# Refining a minibinder against a cowpea GTE12-like protein

The target is transcription factor GTE12-like from cowpea (Vigna unguiculata), possibly just one domain of it, and the binder is a 65-residue minibinder.

Target sequence: MSQKEWKKREKKRKVEDATRMDNCKRMQCWMMMKRLMVGRYAWVFKKNDLNKKIMSLRDIELKLKRLEYSKVDDFADDMRKVFSYPLGYPSKSEVHRIAREISQSFEFKWKTTKNKWILEKQNL

Starting binder sequence: MRWILRLLAVMRAFLLEILDDYGSDAASEIIEELVEFFNEMLRRMMKESSSSSGGDSHDDFDDDF

Co-folded model of the target and the binder:
């Protein structure tokens, strides 16, 4: 195995370690979700509660409290499921516009947050 | 110690955003939920520490909380 292959495996392992759910990261995820649950646009996501086939913010809160996320990206995937419902509204609707802005803001914050977790692991 | 400072910074930013959006009454309700979540985290960490009944609990480093 080449030195480049060993460095690649080591980097992958560090990312996996840094993105394993733990108590601190779970609390940060809760804050990201709660901001939307109590925010001024929470009404956009309350429609998800009316369809049991669709992930809701309340479902995510329960999974966080029950320790049901082993990897931080599993949390992000559930958030994306929450966003997918209002993103299905007509593209010029107010619901769709709000959902697009929130989804883009979440993805930016998520990417930034994951980068911080990875850097913190490397600097420990 | 360093991870606690970073968590506190994130919590501070979260609370400032909530206060800016809703004012003090709504913020106090959310603060109570945050504290409850934080306390449950602490209880879980303490339970893990006490189940390790070896003398490692006397490693003489301070709890970072």
């Amino acid at each position: 195995m080449s030195q480049k292959e060993w460095k690649k495996r080591e980097k992958k392992r560090k990312v996996e370690d840094a993105t394993r759910m733990d108590n601190c990261k779970r609390m940060q995820c809760w804050m990201m979700m709660k901001r939307l649950m109590v925010g001024r646009y929470a009404w956009v996501f309350k429609k998800n509660d009316l369809n049991k086939k669709i992930m809701s913010l309340r479902d995510i809160e329960l999974k966080l409290k029950r320790l049901e996320y082993s990897k931080v990206d599993d949390f992000a995937d559930d958030m994306r499921k929450v966003f997918s419902y209002p993103l299905g509204y007509p593209s010029k609707s107010e619901v769709h516009r709000i959902a697009r802005e929130i989804s883009q803001s979440f993805e930016f914050k998520w990417k930034t947050t994951k980068n911080k977790w990875i850097l913190e692991k490397q600097n420990l | 110690m360093r991870w606690i400072l970073r968590l506190l910074a994130v919590m501070r930013a979260f609370l400032l955003e909530i206060l800016d959006d809703y004012g003090s009454d709504a913020a106090s309700e959310i603060i109570e939920e945050l504290v409850e979540f934080f306390n449950e985290m602490l209880r879980r960490m303490m339970k893990e520490s006490s189940s390790s009944s070896g003398g490692d609990s006397h490693d003489d480093f301070d709890d970072d909380f």

The site is mostly helical. The target's C24, M27, W30, M31 and V38 form a hydrophobic strip bordered by positively charged R26, K34 and R35, with the stretch from E61 to L67 alongside. The binder lays two helices against this surface.

All structures and outcomes here are computed, not measured. Each variant is compared with the working design, the best binder up to that point.

## 1. E17K

With E17K in place, the target is predicted to be engaged less well than by the starting design. E17, on the binder's first helix, forms a salt bridge with target R35. Lysine still touches that arginine but puts like charges together, which probably explains the loss. The change is dropped.

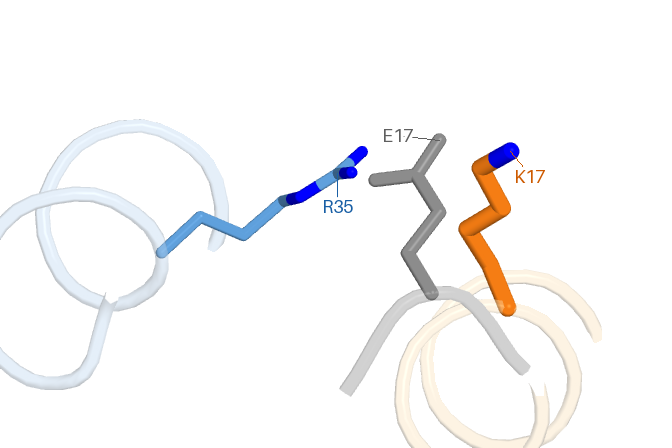
E17K beside target R35, with the old side chain in gray, the new one in orange and the target in blue. Dashes in these pictures mark polar contacts in a single prediction; only those that persist from model to model count as bonds in the text.

## 2. E33Q and R44L

The computed binding verdict on E33Q with R44L: worsened. On the second helix, glutamine keeps contact with target W30 but trades a salt bridge to target K34 for a hydrogen bond. Leucine stays against target L67 and relieves a like-charge pairing with R26, but loses the hydrogen bond to N23. Either polar loss could matter, and neither change is kept.

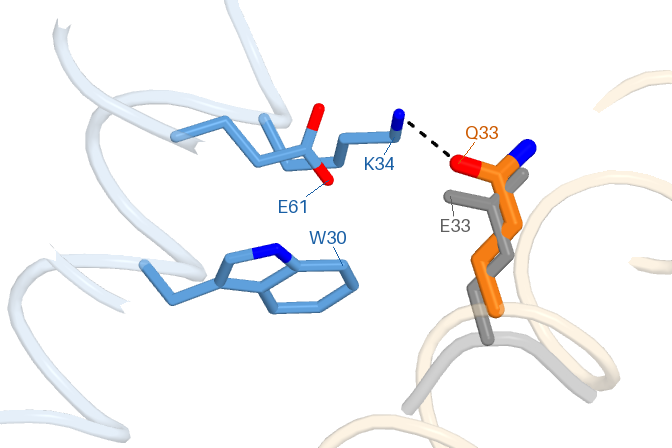
E33Q with target W30, K34 and E61.

## 3. R6L

Carrying R6L, the binder is expected to bind about as before. This first-helix position gives up a salt bridge with target E120 and rests against target K116 instead. The bridge therefore looks dispensable, but with no clear gain the working design keeps R6.

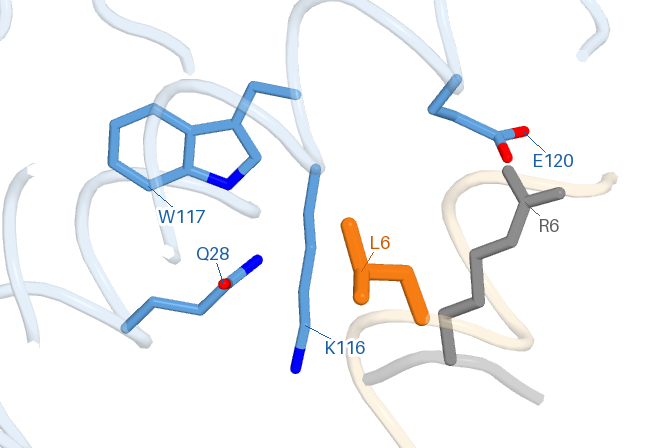
R6L with target Q28, K116, W117 and E120.

## 4. M11Y

Swap in M11Y and the design ends up a far weaker predicted binder. Binder M11 reaches from the first helix to target M27 and M31. With tyrosine, the complex cannot be modelled reliably, perhaps because a rigid ring does not fit where flexible methionine does. M11 stays.

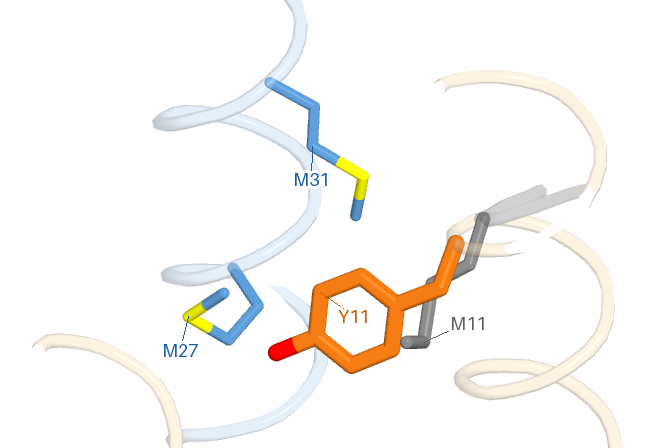
M11Y with target M27 and M31.

## 5. F14E

Calculations indicate that F14E disfavors complex formation. Binder F14, on the first helix, lies against target W30, M31, K34 and R35. Glutamate keeps only M31 and finds a salt bridge with target K109 as the binder shifts. That pairing apparently cannot repay the lost hydrophobic packing, and the change is discarded.

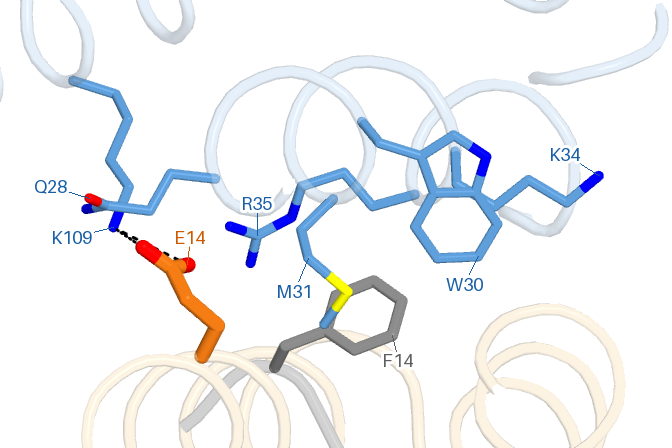
F14E with target residues including W30, M31, K34, R35 and K109.

## 6. E17I and F38G

If E17I and F38G are built in, the target is predicted to find the binder a looser partner. Isoleucine touches target R35 without pairing with its charge, while glycine on the second helix all but loses the ring's contact with target M27. Both are plausible costs, and both changes are dropped.

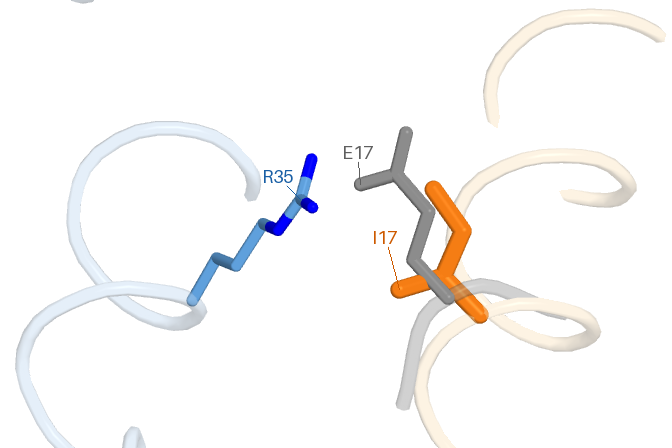
E17I beside target R35.

## 7. L34E

With L34E in place, modelled engagement of the target is worse. Binder L34, on the second helix, sits against target M27, W30 and M31. Glutamate loses M31 and brings a charge into nonpolar surroundings, where shedding water is probably expensive. The starting sequence remains the working design.

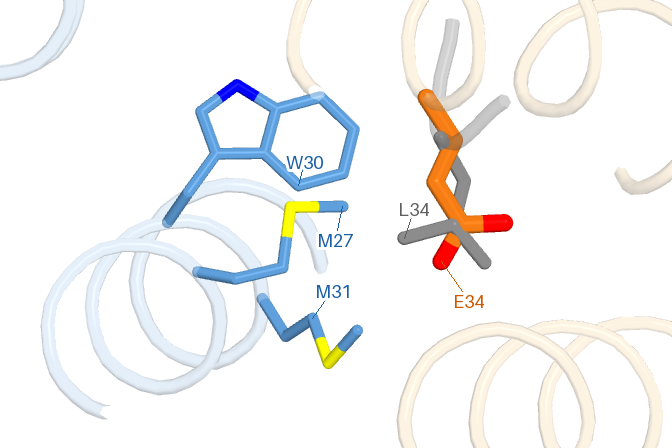
L34E with target M27, W30 and M31.

## 8. A26K and I30L

For A26K with I30L, the predicted verdict is improved binding. Early in the second helix, binder I30 touches target V38, and leucine extends that contact to target K34. The new lysine only grazes V38, where alanine had no lasting contact. Leucine's different branching may fit better, though the two changes are not tested apart. Both join the working design.

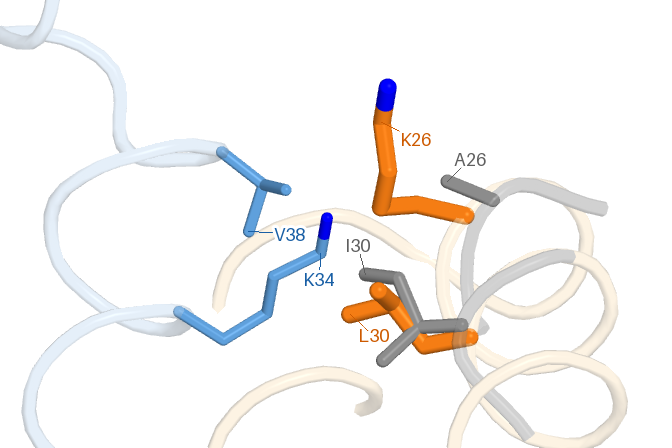
I30L and A26K with target K34 and V38.

## 9. E17R and L30R

Given E17R and L30R, the binder is expected to bind far less readily, and no dependable bound arrangement emerges. The changes remove the acid paired with target R35 and the leucine against target K34 and V38. Repulsion from this positive patch is a likely cause, though the blame cannot be divided. Neither is kept.

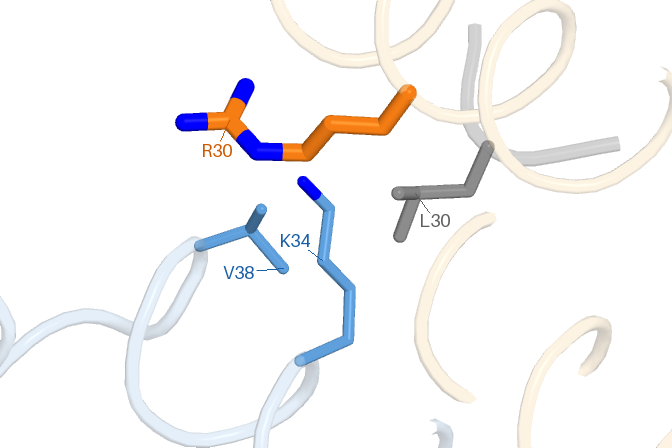
L30R with target K34 and V38.

## 10. M41L and R44N

Swapping in M41L and R44N gives a weaker binder in the calculations. Late in the second helix, leucine touches target R26 where methionine touched N23. Asparagine keeps contact with target L67 and hydrogen-bonds to the backbone of target K65 instead of to N23. Elsewhere, some packing against target M27 and M31 disappears. The pair is set aside.

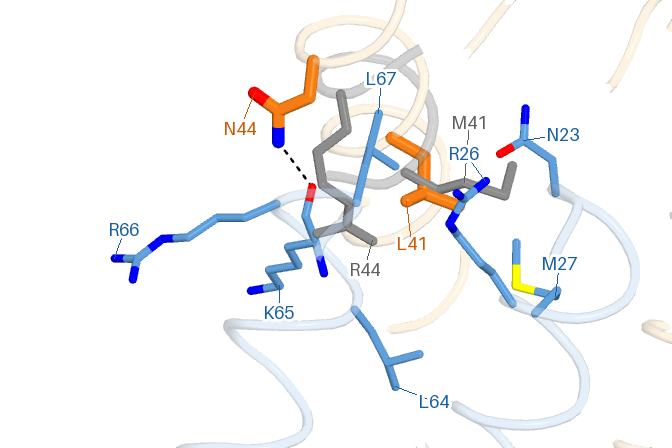
M41L and R44N near target N23, R26, K65 and L67, with the old binder overlaid on the new pose.

## 11. M41L

Calculations indicate that M41L alone favors complex formation. Leucine retains methionine's contact with target N23 and adds target M27, suggesting a snugger fit on the hydrophobic strip. Since the previous variant differs only by R44N, that change accounts for its setback. M41L is carried forward.

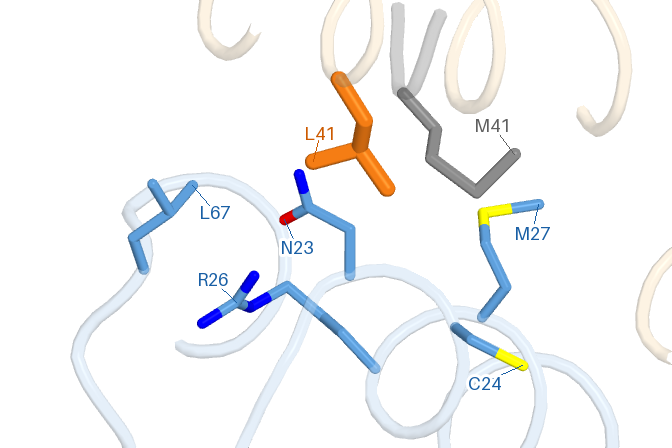
M41L with target N23, C24, R26, M27 and L67.

## 12. Y22D

If Y22D is introduced, the target is expected to find a far looser partner. In the working design, Y22 in the binder's connecting loop rests on target G39 and hydrogen-bonds to the backbone of target R40. Aspartate makes no lasting contact, probably because it lacks the ring's reach and surface. Y22 stays.

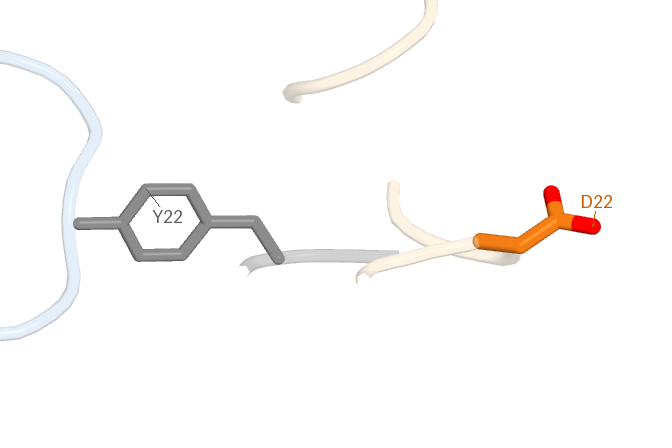
Y22D, with the old binder overlaid on the new pose.

## 13. D21W and L41Y

With D21W and L41Y in place, predicted engagement is far worse, and the binder cannot be placed with confidence. Tryptophan removes a first-helix salt bridge to target R35, while tyrosine adds bulk where leucine meets target N23 and M27. Lost charge pairing, crowding or both could be responsible. Neither change is kept.

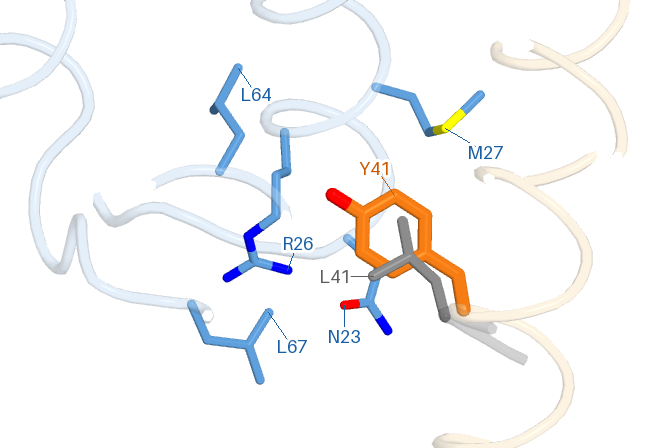
L41Y with target N23, R26, M27, L64 and L67.

## 14. E32R and R44N

The modelled verdict on E32R with R44N is worsened binding. Binder position 32, on the second helix, has no persistent target contact either way. Asparagine keeps arginine's contact with target L67 and again bonds to the backbone of target K65, while several first-helix contacts vanish. Its earlier showing makes R44N the likelier culprit, but E32R may contribute. Both are dropped.

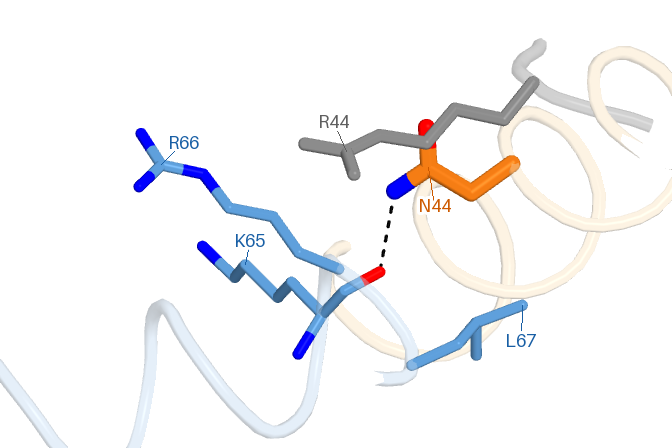
R44N near target K65, R66 and L67, with the old binder overlaid on the new pose.

## 15. F14I and F37A

Carrying F14I and F37A, the binder is predicted to bind much as before, in a shifted position. Isoleucine touches target M27 and M31, where phenylalanine touched W30, M31 and R35. On the second helix, alanine keeps target M27 and W30 but loses R26, L64 and K65. The changes could be neutral or could cancel, and the working design stands.

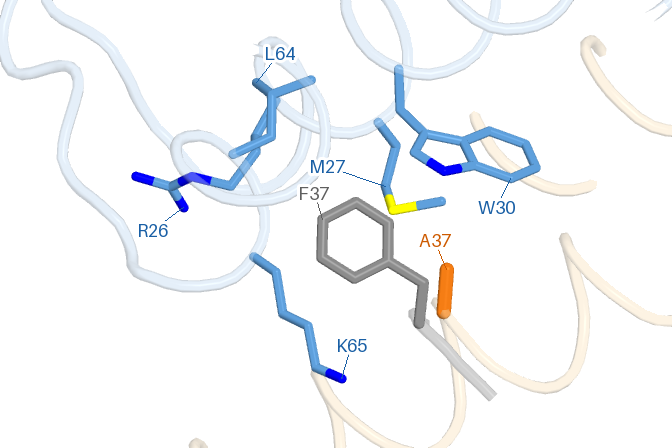
F37A with target R26, M27, W30, L64 and K65.

## 16. F14I

Swap in F14I alone and the result is a stronger predicted binder. The binder shifts again, with isoleucine leaving target W30 and R35 to sit on M27 and M31. A compact, branched side chain may suit these methionines better than a flat ring. The comparison also implies that F37A offset this gain in the previous variant. F14I joins the working design.

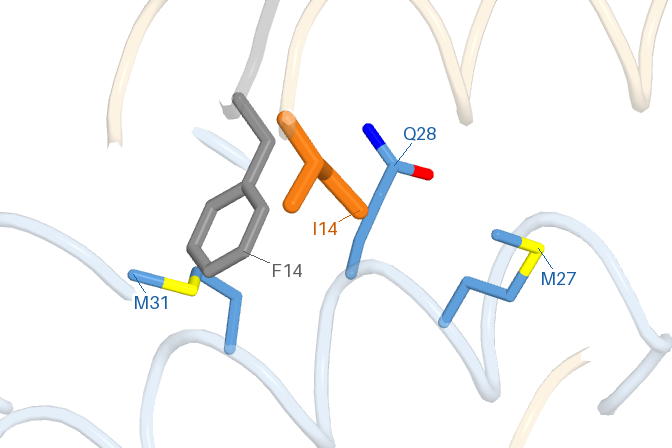
F14I near target M27, Q28 and M31, with the old binder overlaid on the new pose.

## 17. F37L

Calculations indicate that F37L is roughly neutral toward complex formation. Leucine holds target M27 and W30 while giving up R26, L64 and K65. Alanine touched the same residues yet carried a cost, so the contacts alone do not explain the difference; leucine may simply fill the space better. F37 stays.

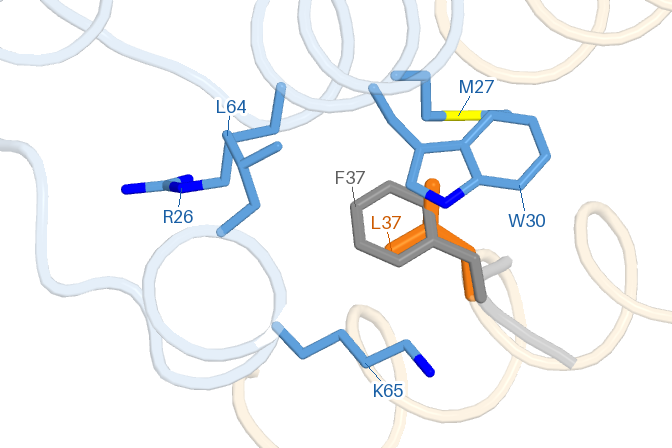
F37L with target R26, M27, W30, L64 and K65.

## 18. L5R

If L5R is built in, the target is predicted to find an essentially unchanged partner. Neither side chain makes lasting contact with the target from this first-helix position, which probably explains why the charge is tolerated. The change is not adopted.

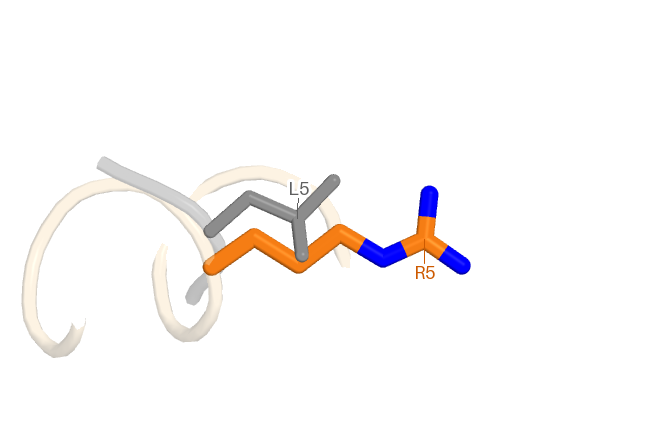
L5R on the binder.

## The final design

The best design is variant 16, which combines F14I, A26K, I30L and M41L. Its predicted binding is far better than the starting design's, and its interface is modelled with confidence.

Final binder sequence: MRWILRLLAVMRAILLEILDDYGSDKASELIEELVEFFNELLRRMMKESSSSSGGDSHDDFDDDF

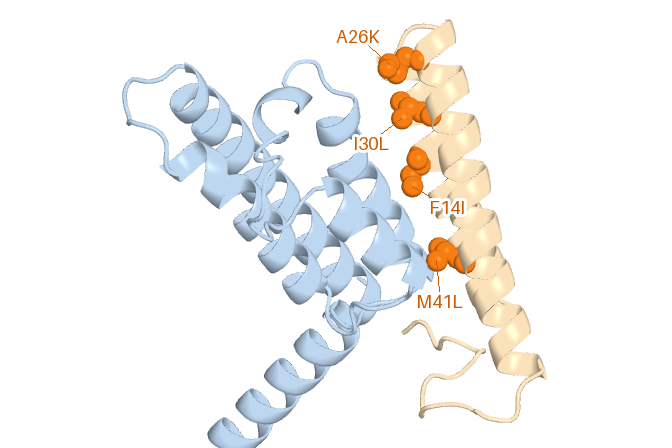
The final complex, with the target in pale blue, the binder in pale orange and side chains that differ from the start as orange spheres.

## What this target wants from a binder

The predictions favor a hydrophobic face along the target's strip from C24 to V38. The binder supplies L7, V10, M11, I14 and I18 from its first helix, and L30, L34, F37, F38 and L41 from its second. Medium, branched side chains do well at binder positions 14 and 41, and possibly 30. Position 11 prefers methionine to tyrosine, while position 37 accepts phenylalanine or leucine more readily than alanine.

Around that face, the favored designs keep acids opposite the target's positive charges: binder E17 and D21 meet target R35, and binder E33 meets target K34. At the ends of the site, they retain the binder's aromatic Y22 near target V38 and its long R44 against target L67.

The predictions argue against acids at binder positions 14, 22 and 34, positive charge facing target R35, and shortening binder R44 to asparagine. A new salt bridge or hydrogen bond is no guarantee of better predicted binding when packing is lost along the way.